Reading the interface of a minibinder against a SnoaL-like protein

The starting design is a helical minibinder of 83 residues, modelled against a SnoaL-like protein from Ilumatobacter fluminis. It sits with its fourth helix against a helical patch of the target, while the loop leading into that helix reaches toward neighboring strands.

Target sequence: MGDDTTTIDAAELDARCARFFQYSAAHAWDALANLCSPDTVFAQNGHDTDLAGLLAMVDGLTSSGIEYSYSNVRRVVAPEARTVVEQHHVILRRGDGVEATPDACIVMQFDEDGAITRVEEYLDTAALAPLFA

Starting design: MRELRLHLKRIIDIATELGADSPEARREIERALRDNYGRFGGHPEFREVRAAVEKGYFLVAVQFIALKHVKKLADLEAEAAAQ

In silico complex, binder last:
């Protein structure tokens, strides 16, 4: 057996990716942070930030009366690369009924212990324009 | 207050027009904030948006942070006009 002491199987990587977005949608930020290594990189369309940057974005949108959820979720797991790719729709709804539903593709990377180290999002930011009118 | 709101709205619009993932949009937003520091640097709303840019946050985050302030300022302006 070519066992790397604590090989994380595909089902566990899948479950950790699912929990990340479940915690995001529930605003369970302490639980989300516990899934992540201390220096996890969050990226959007090639721009890197950190957890504080993610939280500031969420605070901005929720303080503007915008709620979000995820739908149409599909995942592909590459356990040998400790990587999960998730595709979903982000459904954003403003309190006056304005809605945006961008498609997103997220590449999530994990370390040997199963902690998230990178959350790399590719998203059509032009679809968000109605929320800013 | 109207001038601050319009400036923050312009920040939002730069990212929308040039692309929230565009280095050009980020550079233009940085320029706009720099050029208006003398006018608005004393306002916490402006400082929060500027800080988000300086910390390297996503431009989408800058847009949402600015949006909450644009909405709040618009409400205050409407309230003042009704008196």
């Amino acid at each position: 057996m070519g066992d790397d002491t604590t090989t994380i199987d595909a089902a566990e990587l899948d479950a950790r990716c699912a929990r990340f977005f479940q915690y995001s949608a529930a605003h369970a930020w302490d639980a989300l942070a516990n899934l992540c290594s201390p220096d996890t990189v969050f990226a959007q369309n090639g721009h890197d930030t950190d957890l504080a940057g993610l939280l500031a974005m969420v605070d901005g949108l929720t303080s503007s009366g915008i709620e979000y959820s995820y739908s149409n979720v599909r995942r592909v797991v590459a356990p040998e690369a400790r990587t999960v790719v998730e595709q979903h729709h982000v459904i954003l709804r403003r309190g006056d009924g304005v809605e945006a539903t961008p498609d997103a593709c997220i590449v999530m990377q994990f370390d040997e212990d199963g902690a998230i180290t990178r959350v790399e999002e590719y998203l059509d930011t032009a679809a968000l324009a109605p929320l800013f009118a | 207050m109207r001038e601050l709101r319009l400036h923050l709205k312009r920040i939002i619009d730069i990212a929308t027009e040039l692309g929230a993932d565009s280095p050009e949009a980020r550079r233009e937003i940085e320029r706009a904030l720099r050029d208006n520091y003398g006018r608005f640097g004393g306002h916490p709303e402006f400082r929060e948006v500027r800080a988000a840019v300086e910390k390297g946050y996503f431009l989408v985050a800058v847009q949402f942070i600015a949006l909450k302030h644009v909405k709040k300022l618009a409400d205050l302006e409407a309230e003042a006009a009704a008196q």

From that loop, binder F58 lies among target F42, A43, Q44, H47, T49 and M57. On the fourth helix, binder F64 meets target G60, L61, I66, L131 and F132, and binder K68 forms a salt bridge with target D59. Binder I12, Q63 and L67 also gather around target F132.

All structures and outcomes here are computed, with a prediction rather than an experiment deciding each verdict. Each mutant is made from, and compared with, the working design, meaning the best one so far. Mutated positions always belong to the binder.

Changing A to Y at position 61 and Q to W at position 63 is disfavored by the calculation. On the fourth helix, A61 touches only target M57, whereas tyrosine also reaches target Q44, T49, G53 and L54. Tryptophan keeps the glutamine's contact with target F132 and adds L128. Meanwhile, hydrogen bonds from binder R26 and G56 to target H47 disappear. The bulky rings may gain surface at the expense of fit nearby, though the pair does not reveal which is responsible.

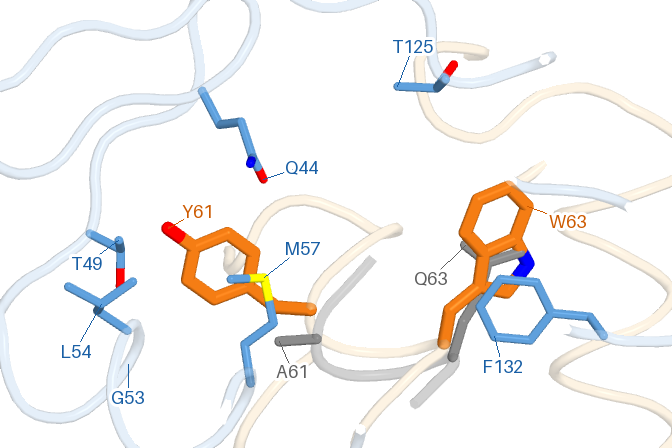
A to Y at position 61 and Q to W at position 63 near target M57 and F132, with old side chains gray, new ones orange and target residues blue. Throughout, dashed lines are the polar contacts of just the one model drawn; the description keeps to bonds found in a majority of the models.

With K to R at position 9, the calculation sees essentially no change. The lysine, on the first helix, only grazes target F132, and arginine makes a hydrogen bond to that residue's backbone. A few contacts fade elsewhere, including the backbone hydrogen bond between binder K68 and target S64, so gains and losses may cancel.

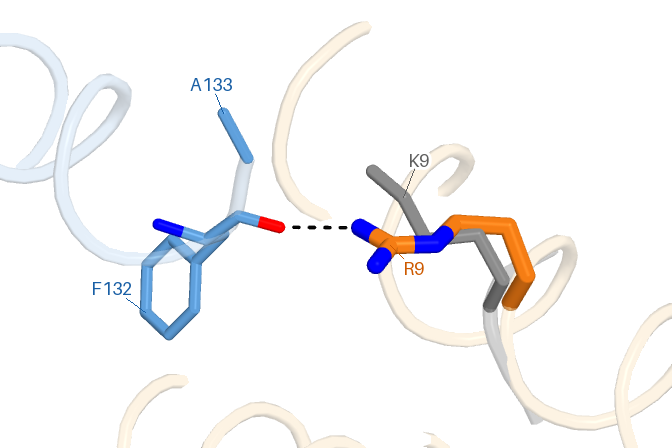
K to R at position 9, beside target F132 and A133.

The mutant with F to Y at position 58 and K to Q at position 71 is favored by the calculation. In the loop, tyrosine keeps most of the phenylalanine's neighbors and forms a hydrogen bond to the backbone of target F42. On the fourth helix, glutamine stays against target S64, as the lysine did, and adds a hydrogen bond to its backbone. Either bond could help, since both give an exposed backbone group a partner. Both mutations enter the working design.

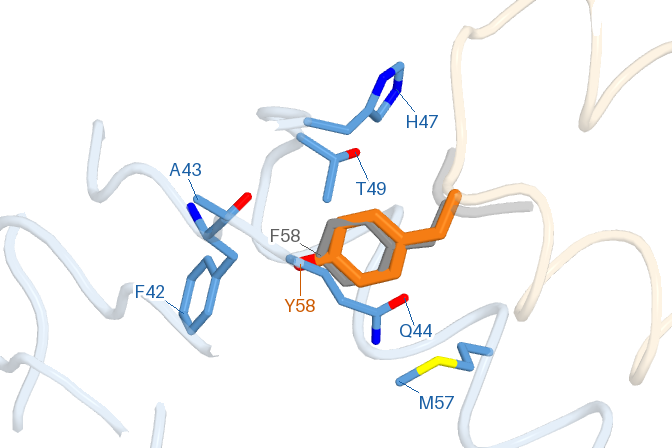
F to Y at position 58, with target F42, A43, Q44, H47, T49 and M57.

Pairing A to S at position 61 with L to M at position 67 is strongly disfavored. Serine still touches target M57, and methionine still touches target S64 and F132. Elsewhere, binder Y58 loses target M57 and binder Q71 loses its hydrogen bond to target S64. A hydroxyl may be unwelcome beside the nonpolar M57, or flexible methionine may fit less snugly than leucine, but the contacts do not explain so large a drop.

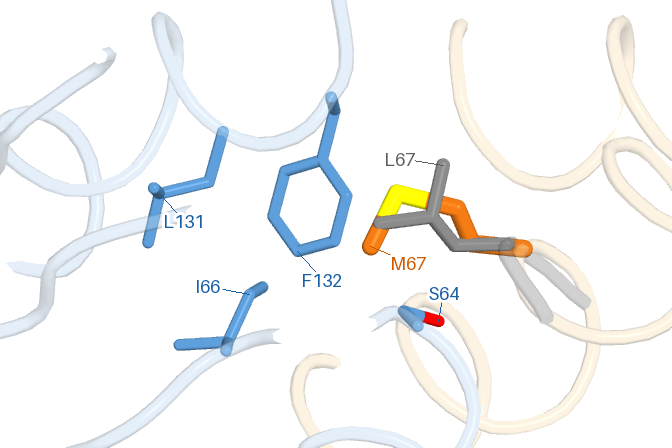
L to M at position 67, near target S64, I66, L131 and F132.

The calculation favors Y to H at position 58. Histidine gives up the tyrosine's hydrogen bond to target F42 and its contacts with A43, T49 and M57, settling against target Q44, N45 and H47. Around it, binder Y57 picks up target T49, binder F64 picks up target M57, and binder E48 no longer sits close to the similarly charged target D59. A smaller, polar ring plausibly suits this polar edge and lets its neighbors settle. The working design now carries H58 and Q71.

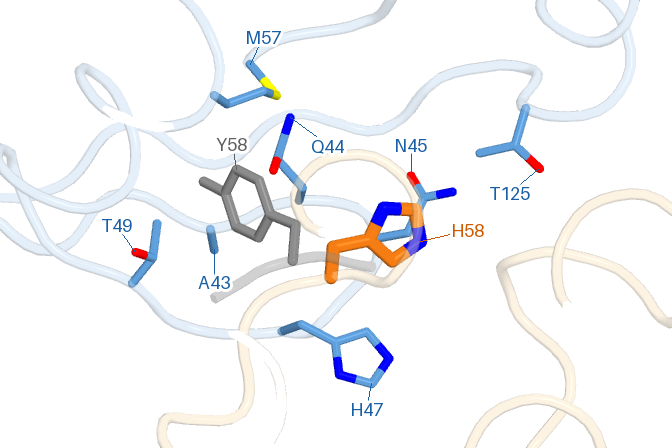
Y to H at position 58, with target Q44, N45, H47, T49 and M57 among the residues shown.

L to E at position 67 is disfavored by the calculation. Leucine rests against target S64 and F132, while glutamate hardly reaches either. The likely cost is the loss of a nonpolar cover for the F132 ring, a job for which a water-loving carboxylate is poorly suited.

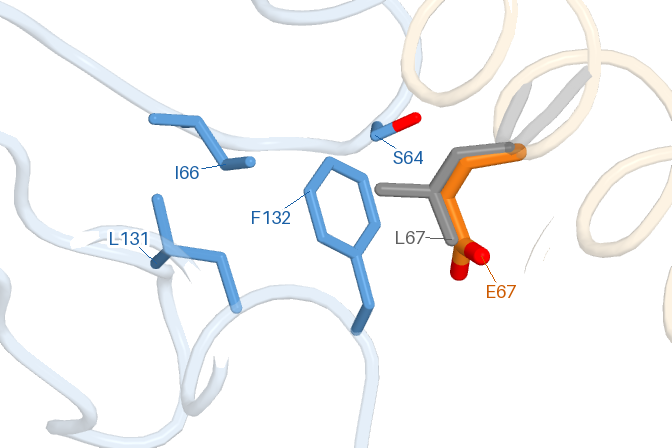
L to E at position 67, near target S64, I66, L131 and F132.

Changing I to N at position 65 is disfavored. In the working design this isoleucine on the fourth helix leans on target A56, but asparagine loses that contact and only brushes target G60. Binder F64 also loses target M57, and binder E48 returns to the vicinity of target D59. Alanine's methyl group offers an amide no hydrogen bond, so a nonpolar partner probably serves it better.

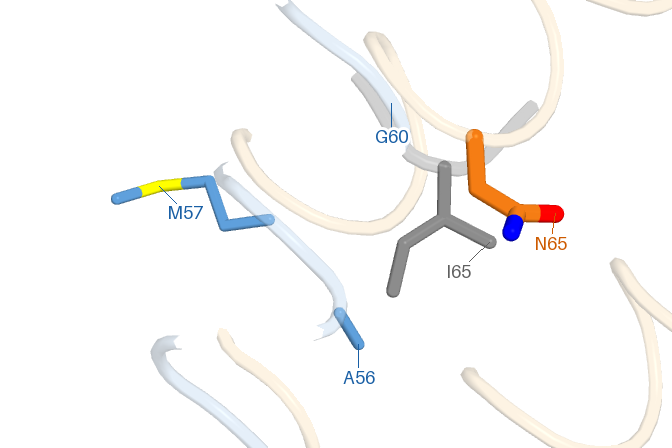
I to N at position 65, facing target A56, M57 and G60.

Together, D to S at position 21 and K to I at position 68 are heavily disfavored by the calculation. Binder D21, in a loop, hydrogen bonds to target N45 and T125, and serine keeps the bond to N45 alone. Isoleucine preserves the lysine's contacts with target G60 and S63 but loses both the salt bridge to D59 and the backbone hydrogen bond to S64. Leaving the acidic D59 without its partner is a plausible cost, although the two mutations cannot be weighed separately.

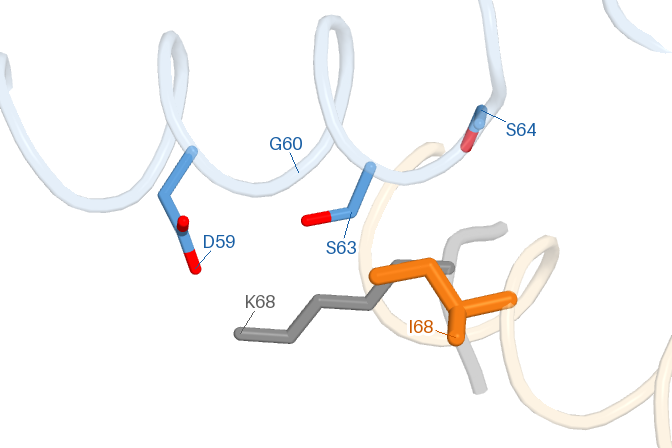
K to I at position 68, with target D59, G60, S63 and S64.

Combining E to R at position 3 with H to S at position 58 leaves the calculation about where it was. Position 3, on the first helix, has no lasting contact with the target in either form. Serine at 58 loses target N45 but stays against Q44 and H47 and makes a hydrogen bond to Q44. This suggests that a small polar side chain can stand in for the ring. The working design keeps its histidine.

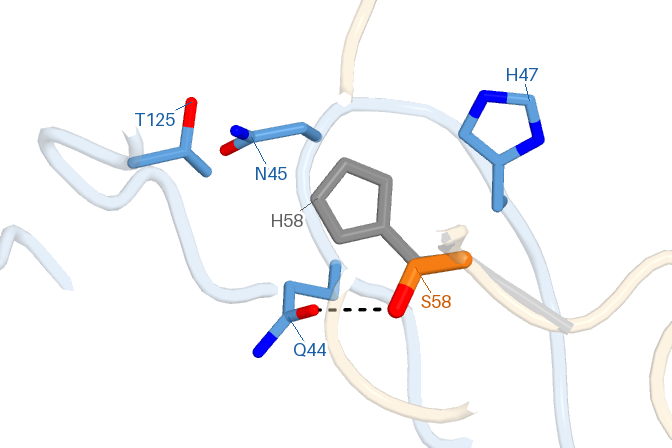
H to S at position 58, near target Q44, N45, H47 and T125.

R to E at position 26 is neither favored nor disfavored. This arginine on the second helix hydrogen bonds to target H47 in the starting design, but in the working design it only skims that residue, as does glutamate. So faint a contact apparently leaves room even for a reversal of charge.

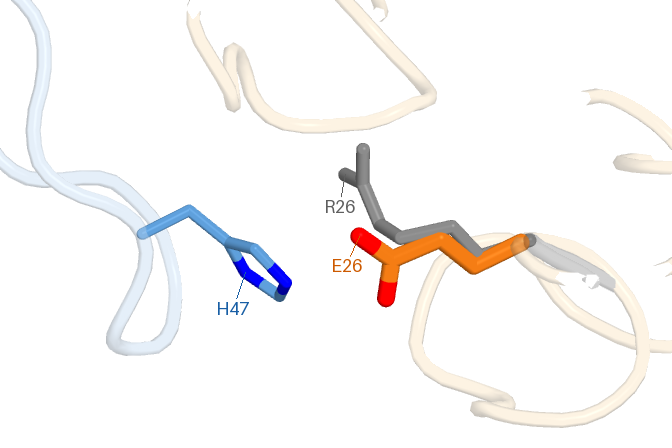
R to E at position 26, beside target H47.

The calculation strongly disfavors F to Y at position 64 combined with L to F at position 67. Tyrosine keeps target M57, G60, L61, I66 and F132 but loses L131, and phenylalanine at 67 retains the leucine's partners, target S64 and F132. The new hydroxyl enters a largely nonpolar pocket, where shedding water would be costly, and the added ring next door may crowd the site. Either or both could account for the drop.

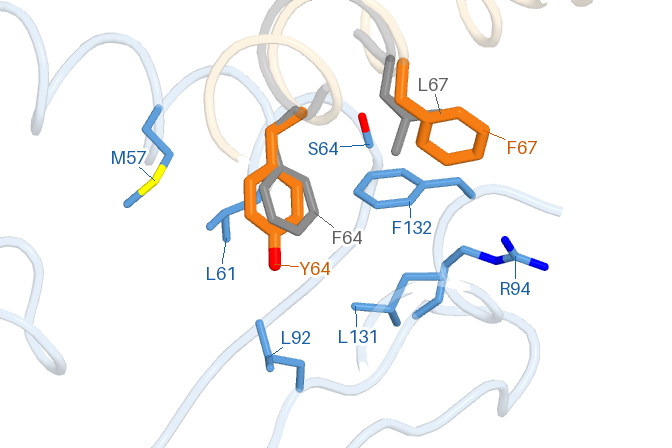
F to Y at position 64 and L to F at position 67, with target M57, L61, S64, L131 and F132 among the residues shown.

The mutant carrying K to P at position 9 is disfavored. Only the lysine's fleeting touch on target F132 is lost, which seems too little to explain it. Proline lacks the backbone NH that a helix uses for hydrogen bonding, so it may disturb the first helix, which holds binder I12 against target F132. That would also fit the tolerance for arginine, a good helix former.

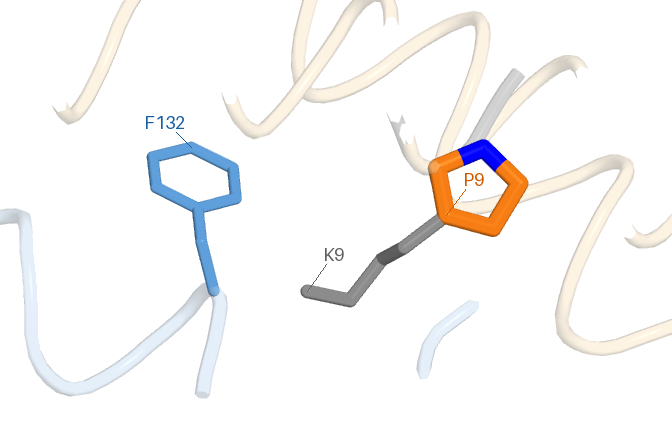
K to P at position 9, near target F132.

H to F at position 58, which restores the starting residue, is disfavored by the calculation. Phenylalanine leaves target N45 and regains F42, A43, T49 and M57. However, binder D21 loses its hydrogen bonds to target N45 and T125, binder Y57 loses target T49, and binder E48 again approaches target D59. As with tyrosine, the larger ring touches more of the target but appears to leave the surrounding residues less well placed.

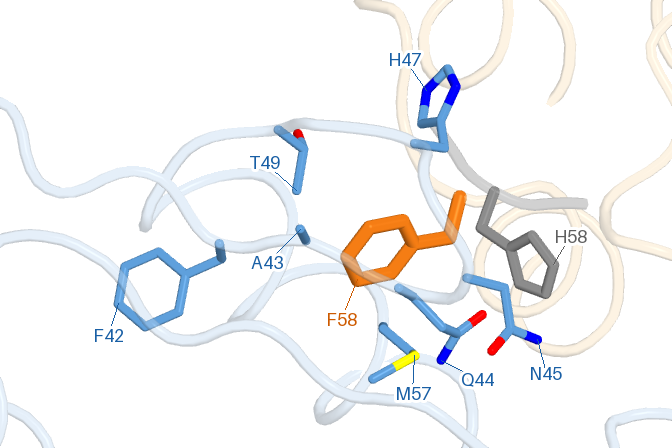
H to F at position 58, with target F42, A43, Q44, N45, H47, T49 and M57.

Q to N at position 63 is disfavored by a wide margin. Asparagine still touches target F132, as glutamine does, but the binder shifts on the target. Binder A20 and D21 lose their hold on target T125, and binder Y57 loses target T49. Asparagine is shorter by one methylene and less comfortable in a helix, so glutamine's reach and shape may help set how the fourth helix sits.

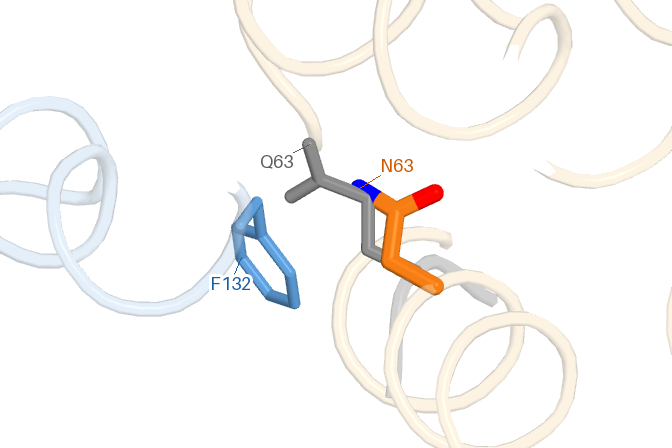
Q to N at position 63, beside target F132.

Made alone, A to Y at position 61 has no clear effect on the calculation. Tyrosine again extends beyond target M57 to Q44, T49, G53 and L54, while binder D21 and H58 lose some contact with target N45 and binder A20 leaves target T125. There seems to be room for the ring, but no net reward. This casts suspicion on tryptophan at 63 in the earlier pair, though that mutant had different residues at 58 and 71.

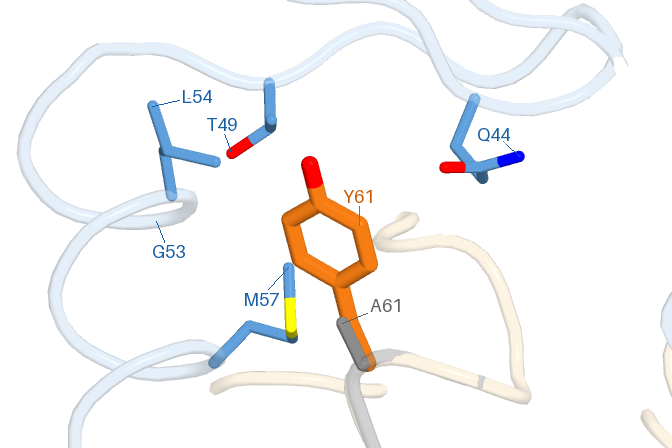
A to Y at position 61, with target Q44, T49, G53, L54 and M57.

The calculation disfavors F to V at position 64. Valine still touches target G60, L61 and F132 but no longer reaches M57, I66 or L131. It is nonpolar like phenylalanine, yet probably too short to fill the pocket between these target helices.

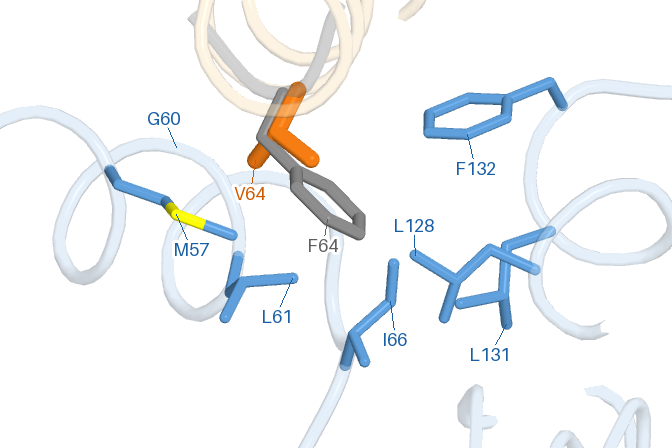
F to V at position 64, among target M57, G60, L61, I66, L131 and F132.

R to L at position 26 makes little difference to the calculation. The arginine's glancing contact with target H47 gives way to no persistent contact at all. With positive, negative and nonpolar side chains faring alike, this position appears to contribute little to the interface.

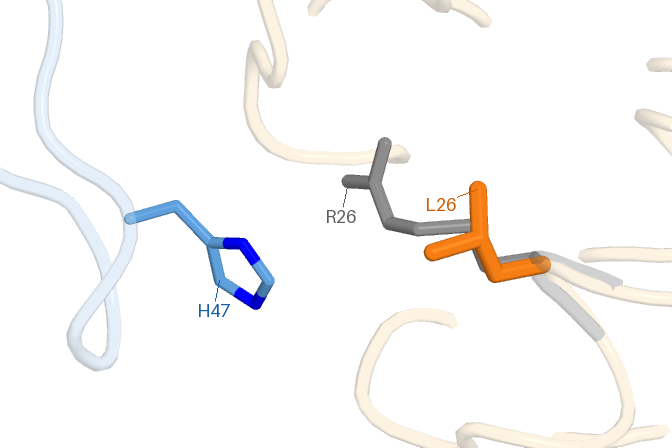
R to L at position 26, near target H47.

For A to R at position 82, the calculation is indifferent. The position lies at the far end of the fourth helix, and neither side chain keeps any contact with the target, so the added charge presumably just faces water.

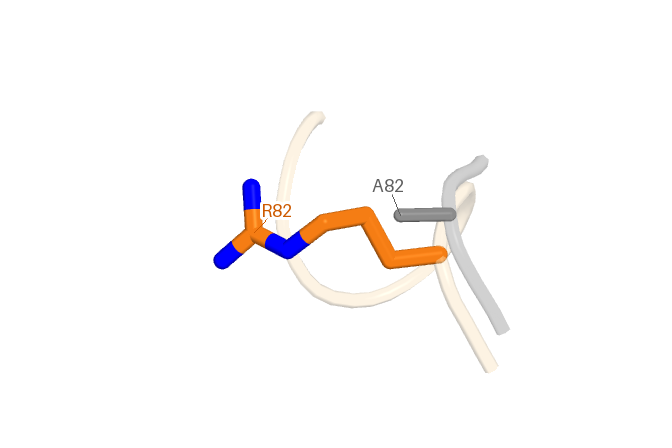
A to R at position 82, with no target residue close enough to be drawn.

Changing I to F at position 12 along with L to K at position 67 is disfavored. Phenylalanine on the first helix keeps the isoleucine's contact with target F132. Lysine keeps target S64 and F132 and gains a hydrogen bond to the backbone of L131, but it brings a positive charge close to target R94, and binder K68 loses its backbone hydrogen bond to target S64. Repulsion may outweigh the new bond, though the larger ring at 12 could share the blame.

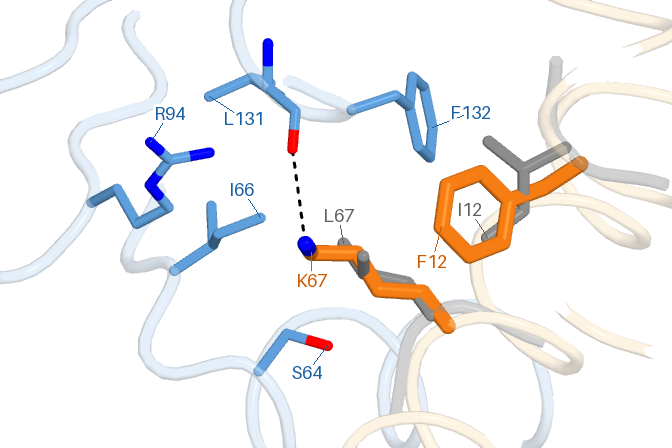
L to K at position 67 and I to F at position 12, with target S64, I66, R94, L131 and F132.

The best design overall carries F to H at position 58, reached by way of tyrosine, and K to Q at position 71. The calculation favors it far above the starting design and predicts its interface with confidence.

Final design: MRELRLHLKRIIDIATELGADSPEARREIERALRDNYGRFGGHPEFREVRAAVEKGYHLVAVQFIALKHVQKLADLEAEAAAQ

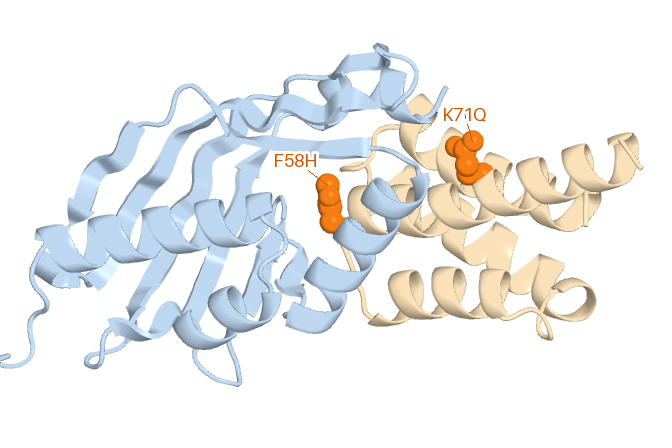
The whole final complex, with the target pale blue, the binder pale orange and the side chains that differ from the start as orange spheres.

For this target, the predictions favor a nonpolar center on the binder's fourth helix. Phenylalanine at 64 fills the pocket lined by target M57, L61, I66, L131 and F132, leucine at 67 covers target F132, and isoleucine at 65 meets target A56. Glutamine at 63, also beside target F132, does much better than asparagine. Position 61 accepts alanine or tyrosine, while 26 and 82 look free to vary.

Around that center, the predictions favor polar side chains matched to their neighbors. At 58, facing target Q44, N45 and H47, histidine beats phenylalanine and tyrosine, and serine appears to do about as well. Lysine at 68 pairs with target D59, and aspartate at 21 with target N45 and T125, though these were only changed together. Glutamine at 71 is retained without separate evidence of its benefit.

The predictions argue against shrinking position 64, putting asparagine at 63 or 65, placing glutamate at 67, or introducing proline into the first helix. Paired mutants add caution about a hydroxyl at 61 or 64, tryptophan at 63, and any other replacement for L67, including a positive charge near target R94. In these models, a side chain does best when it suits its own patch and leaves its neighbors well seated, even if it touches less of the target.